# A minibinder against the edge of a DUF4468 sheet

The target was a DUF4468 domain-containing protein from Candidatus Parvarchaeota, possibly a single domain of it. Its site lay along a β-strand and the neighboring surface.

Target sequence: MEIIPMGNTTVQYEGVIDDQKFYNFLRNLFISAGYSVKETNYIQFSGANYVIKWLAMKVIDDYMAYRITVNLDYRHLEEVMAVKEGKQVKTKKGTVQVQLVSDIMVDYLNKWTKGVSKLVRPIYDKMNEEVLSQRKTAFESDVESIKNSIQANFNQ

Starting 67-residue binder: DDDDEERRRRRLLRLQDRVLEENGLELDERTSVRIEEKDDGSVVLTRTYFDDDDREVRGVDEFPPPD

The two are predicted to dock like this:
């Protein structure tokens, strides 16, 4: 299995945050984009600070997949009262940072690392350079769309 | 206390790294870790992974507050 690094981008927001609602929004955003999402890490630092890490995967074929590692970092969350539609509601205020690390996974099933398959793999990769270029462009578009949707959500 | 916050983060990350190493685990599609520092400074770590028979296993490690 090999990894082609594609990018590392960050979106940050400070203000009123419904952290559970944002978590659900973000998860649904990845699912609607065709990614399976696995939470691999949750770290709670004494109350107001916590980090969540996801692996988001989109299988392209038996050889390639897109992977986005998502780091969701909440800092200095505190409860506040806000007015929505003339009513006071309990919400939170603080900082959230979303880091998206994008990678193309090559031979993610480890089928091409042994025997004759290992010898054929460099030839296969060379013959498919245009397909790889198209897949890189498609993945960059996925990440950009996801990033823009996150920013739009923060602007609401 | 920005220094204190950073110290707490490093402590939790080191505890996580130690438990992962001791169990021969890495964070991936089949392995997850949840870690929480309680108000008294104690730490609870829950690891979820699959054994050699592909059965899901959950382990809990507890650590006392630092001296």
């Amino acid at each position: 299995m090999e990894i082609i690094p594609m990018g590392n981008t960050t979106v940050q927001y400070e203000g009123v945050i419904d952290d559970q609602k944002f978590y659900n929004f973000l998860r649904n955003l990845f699912i609607s984009a065709g990614y399976s999402v696995k939470e691999t890490n949750y770290i709670q630092f004494s109350g107001a600070n916590y980090v969540i890490k996801w692996l988001a995967m989109k299988v392209i074929d038996d050889y390639m997949a897109y992977r986005i590692t998502v780091n969701l970092d909440y800092r200095h969350l505190e409860e506040v009262m806000a007015v929505k539609e003339g009513k006071q509601v309990k919400t939170k205020k603080g900082t959230v940072q979303v880091q998206l690390v994008s990678d193309i996974m090559v031979d993610y099933l480890n089928k091409w690392t042994k025997g004759v398959s290992k010898l054929v793999r460099p030839i296969y990769d060379k013959m498919n350079e245009e397909v790889l270029s198209q897949r890189k462009t498609a993945f960059e578009s996925d990440v950009e769309s996801i990033k823009n949707s996150i920013q739009a959500n923060f602007n609401q | 206390d920005d220094d204190d916050e950073e110290r707490r983060r490093r402590r939790l990350l080191r505890l996580q790294d130690r438990v992962l190493e001791e169990n021969g685990l890495e964070l991936d599609e089949r392995t997850s870790v949840r870690i929480e520092e309680k108000d008294d400074g104690s730490v609870v770590l829950t690891r979820t992974y699959f054994d050699d028979d592909d059965r899901e296993v959950r382990g809990v490690d507890e650590f006392p507050p630092p001296d």

The binder laid its first strand beside target residues T40 to Q44, with its first helix and a loop alongside. Each variant was compared with the baseline, the best design up to that point. All structures and effects on binding were computed, and none was tested experimentally.

## The loop and the paired strands

The first variant combined L13I and L27A. In the binder's helix, L13 only grazed target I43, while L27, in the loop, rested against target N41. Predicted affinity decreased sharply. I13 still grazed I43, but A27 made no lasting contact, and binder V33 lost its backbone hydrogen bond to N41. Shortening the leucine may have loosened this end of the interface, although its effect was not isolated.

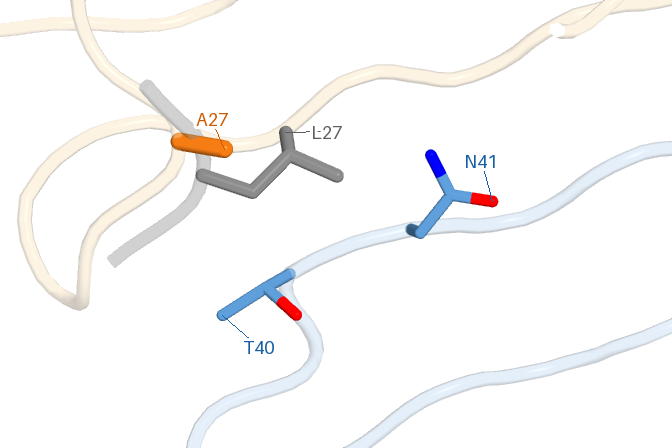
L27A beside target T40 and N41, with the old side chain gray, the new one orange and target residues blue. Each close-up shows one of several predicted models, with close polar atoms joined by dashes; the discussion ignores those that don't recur across predictions.

Next came E5D and V33H. Helix residue E5 hydrogen-bonded to target N49, and the backbone of strand residue V33 bonded to target T40, N41 and Y42. The variant ranked far lower. It could not be placed reliably on the target, so no contacts were available to explain the loss.

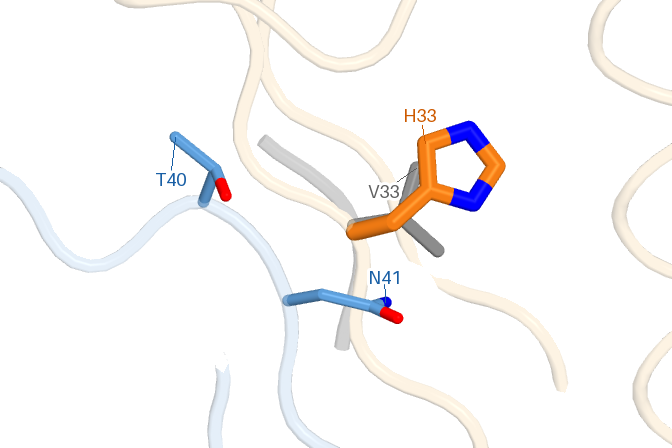
V33H with target T40 and N41.

D3E altered a helix residue with no stable target contact, and E37A a strand residue whose backbone paired with target Q44. This was a better predicted binder and became the baseline. E3 remained unengaged, and A37 kept the pairing. That bond did not need the glutamate side chain, but the contacts left the gain unexplained.

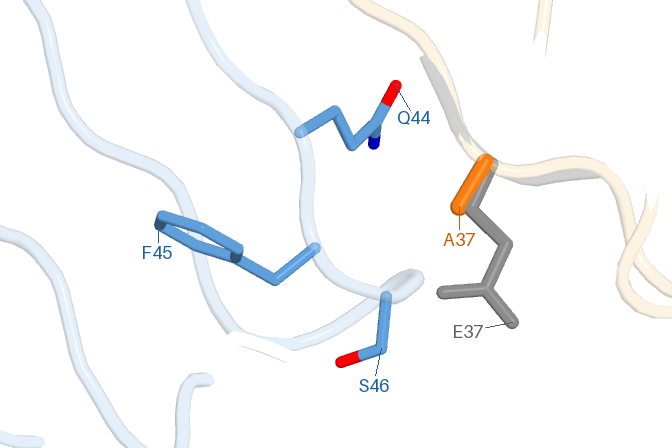
E37A near target Q44, F45 and S46.

Q16R, L27A and I35L were then tried together. Helix residue Q16 hydrogen-bonded to target N41, which L27 also touched, while I35 paired with the backbone of target Y42 and Q44 and leaned on I43. The variant was predicted to bind much worse. R16 and L35 preserved those contacts, but A27 only brushed the target, and the V33 bond to N41 disappeared again. Binder L12 also left I43. The repeat cast suspicion on L27A without proving it responsible.

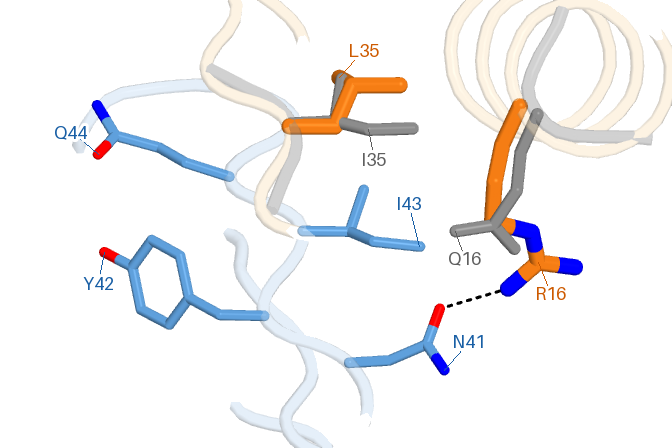
I35L and Q16R against target N41, Y42, I43 and Q44.

V33Q alone changed the residue whose backbone bonded to target T40, N41 and Y42. Predicted affinity decreased. Q33 kept all those bonds, so the contacts offered no explanation. Valine favors strand geometry, and a longer, polar side chain may have supported the local fold less well.

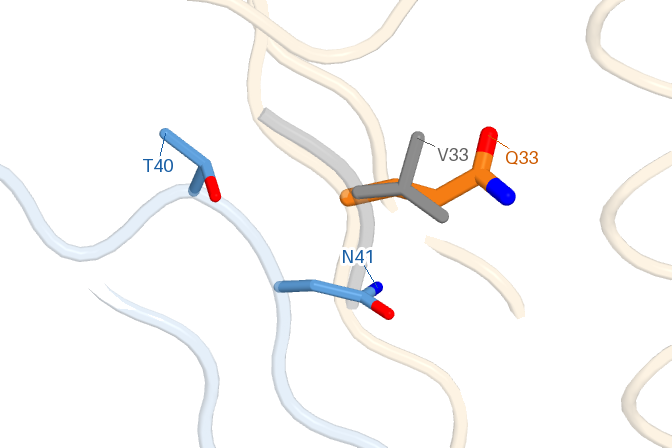
V33Q beside target T40 and N41.

## The surface from E39 to F45

L12N and I35M replaced two residues that met target I43, one from the helix and one from the strand. L12 also lay against target F45. The result was a far poorer predicted binder. M35 kept the isoleucine's contacts, whereas N12 stayed on F45 but gave up I43 and hydrogen-bonded to the backbone of target Q44. A polar amide probably suited this hydrophobic patch poorly, though the methionine may have contributed.

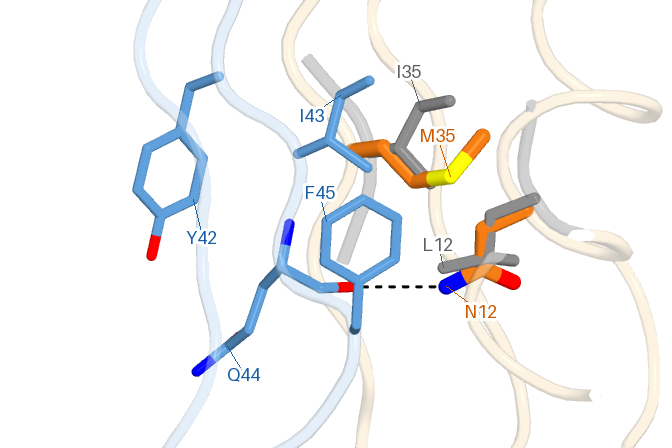
I35M and L12N with target Y42, I43, Q44 and F45.

Another variant carried R8Y, R34M and E36H. In this baseline, R8 skimmed target F45, R34 lay against target Y42, and E36 lightly touched Y42 and target Q44. It ranked lower. Y8 settled onto F45, M34 stayed on Y42 and H36 only brushed Q44. Binder L12 lost I43, however, and A37 lost its backbone pairing, which may have outweighed the added aromatic contact.

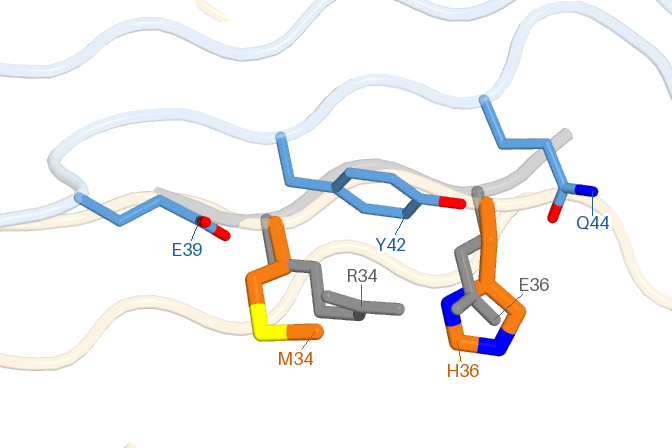
R34M and E36H near target E39, Y42 and Q44.

S32R and V33I changed adjacent strand residues: S32 touched target T40, and V33 paired with the target backbone. The variant was expected to be a weaker binder. R32 retained T40 and added a salt bridge to target E39, while I33 kept the backbone bonds. The contacts did not account for the decline, though an exposed salt bridge often gains little over interaction with water.

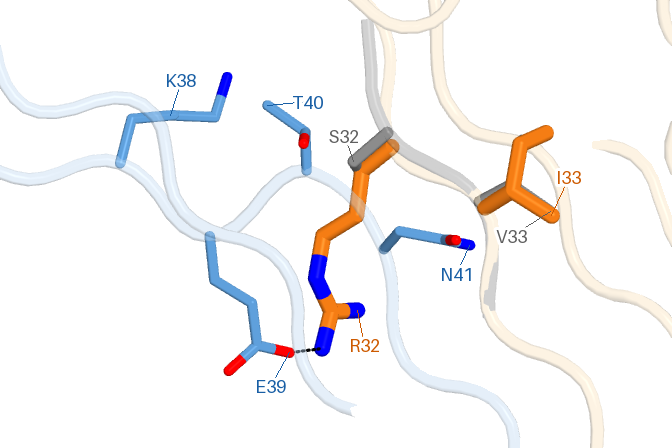
V33I and S32R along target K38, E39, T40 and N41.

L12F put an aromatic ring in place of the leucine spanning target I43 and F45. It was predicted to bind worse. F12 reached both residues, and binder R8 moved against F45. Since the position remained hydrophobic, the ring's bulk or rigid shape was the likelier problem.

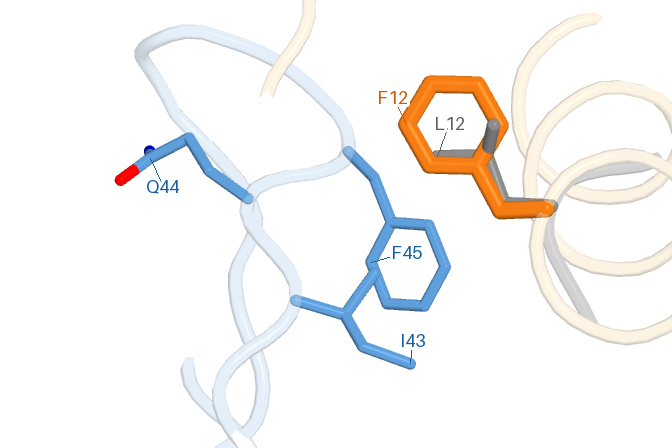
L12F beside target I43, Q44 and F45.

I35V removed one carbon from the strand residue that paired with target Y42 and Q44 and touched I43. Predicted affinity increased, and V35 was carried forward. It preserved those contacts, while binder E36 came against Q44 and binder E5 against target N49. Valine keeps the β-branching that suits a strand, and its smaller size may have let the partners settle more closely.

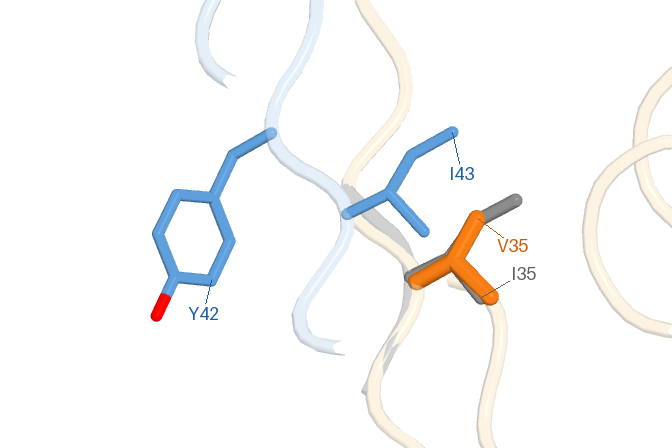
I35V with target Y42 and I43.

## The loop and the helix face

L13I, L27E and A37V came next. L13 grazed target I43, L27 covered target N41, and A37 paired with the backbone of target Q44. This variant ranked much lower. I13 changed little, E27 left N41 for a salt bridge with target K53, and V37 lost the pairing. The new charge pair apparently could not make up for weakening both ends of the strand interface.

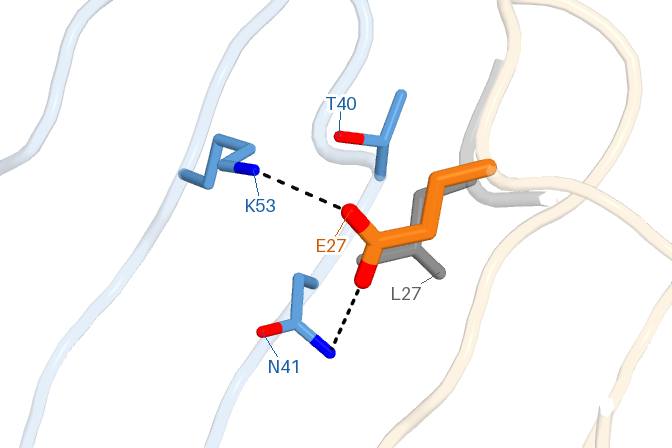
L27E with target T40, N41 and K53.

R9K was paired with V35L. Helix residue R9 touched target F45 and formed a salt bridge with target D73, but also pressed against the like-charged target R75. V35 sat on target I43. The combination was a poorer predicted binder. K9 retained only F45, and L35 kept the valine's contacts. Losing the salt bridge could have mattered, as could the larger side chain at 35, since the contacts gained with I35V vanished.

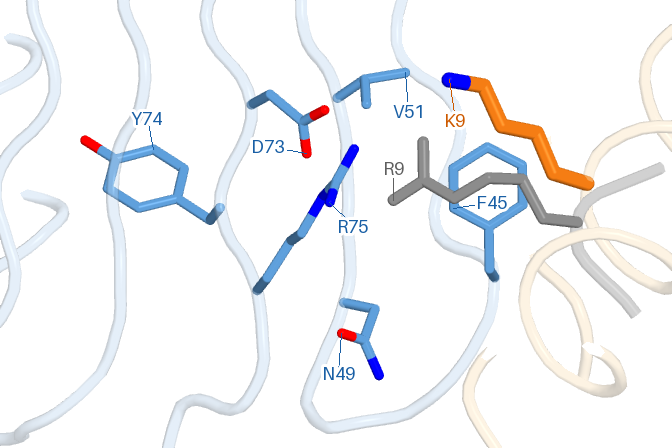
R9K near target F45, N49, V51, D73, Y74 and R75.

L12V, D28E and R30E joined a helix mutation to two in the loop. L12 spanned target I43 and F45, D28 skimmed target T40 and L55, and R30 skimmed target K38. Predicted affinity decreased steeply. V12 held F45 but lost I43, and both glutamates stayed marginal. Reduced hydrophobic cover was one possible cause, and extra negative charge in an already acidic loop was another.

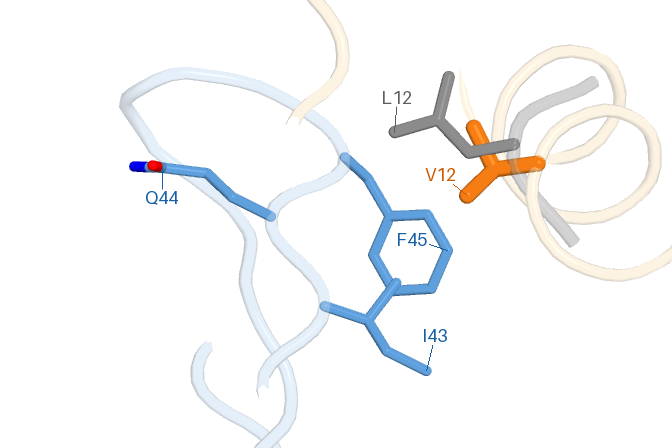
L12V with target I43, Q44 and F45.

## The charged flanks and the hydrophobic center

R9L, S32H and E36R were introduced together. R9 lay on target F45, close to target D73 and R75, while S32 touched target T40 and E36 touched target Q44. The variant was predicted to bind better and became the baseline. L9 kept F45, H32 kept T40 and added a hydrogen bond to target E39, and R36 only brushed Q44. Binder E5 now formed a salt bridge with R75 and a hydrogen bond with target H76. Leucine plausibly suited the aromatic ring while removing repulsion from R75, but no single mutation could be credited.

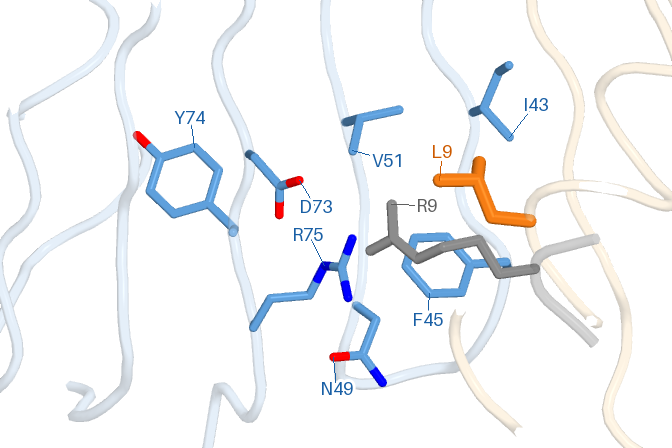
R9L among target I43, F45, N49, V51, D73, Y74 and R75.

L12V was then tried alone, shortening the leucine on target I43 and F45. Predicted affinity was essentially unchanged, and the baseline stayed. V12 kept I43 but lost F45, and several other helix contacts lapsed. A smaller aliphatic residue thus seemed tolerable here. The earlier steep loss may have come from the loop mutations, although the baseline had since changed.

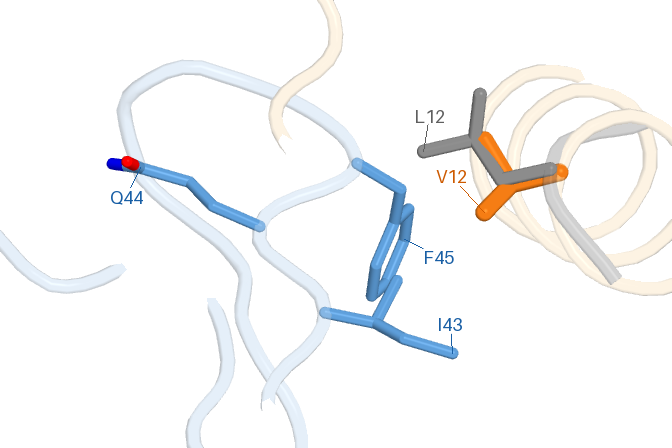
L12V against target I43, Q44 and F45.

Q16R, H32R and R36E altered the hydrogen-bond partners of target N41 and E39, respectively, and a residue grazing target Q44. This was expected to be a much weaker binder. R16 still bonded to N41, R32 formed a salt bridge with E39, and E36 stayed peripheral. Binder L27 lost contact with target T40. The long arginines may have disturbed the loop, but the contacts did not settle the cause.

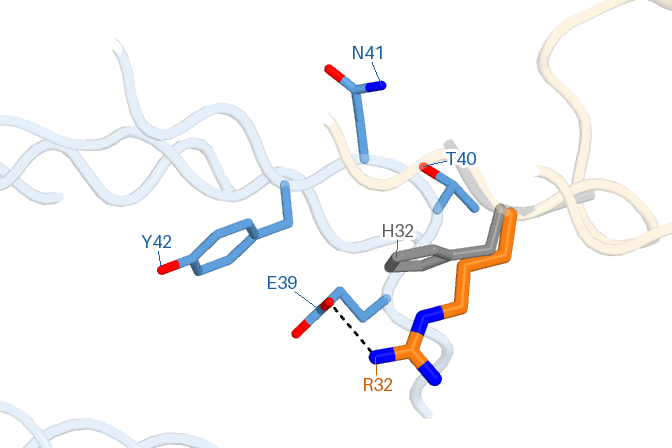
H32R beside target E39, T40, N41 and Y42.

## What the target wants from a binder

The best design carried D3E, R9L, S32H, I35V, E36R and E37A. It ranked far higher than the start, and its interface was modeled with confidence.

Final sequence: DDEDEERRLRRLLRLQDRVLEENGLELDERTHVRVRAKDDGSVVLTRTYFDDDDREVRGVDEFPPPD

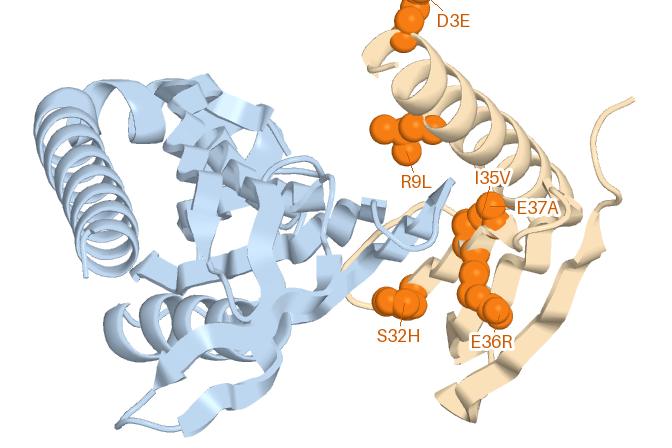
The final complex, with the target pale blue, the binder pale orange and side chains that differ from the start as orange spheres.

The predictions favored a binder strand paired with target T40, Y42 and Q44 through compact residues: V33, V35 and A37. Over target I43 and F45, they favored aliphatic helix residues, with leucine at 9 and 13 and leucine or valine at 12. Binder L27 and Q16 covered target N41, and R34 lay on Y42. At the flanks, the preferred design placed H32 by target E39 and the acidic E5 and E6 by target R75.

The predictions argued most directly against glutamine at binder position 33 and phenylalanine at 12. Replacing L27, putting asparagine at 12, leucine or methionine at 35, or arginine at 16 or 32 also accompanied lower rankings, though always alongside other mutations. A new salt bridge was no assurance of better predicted binding.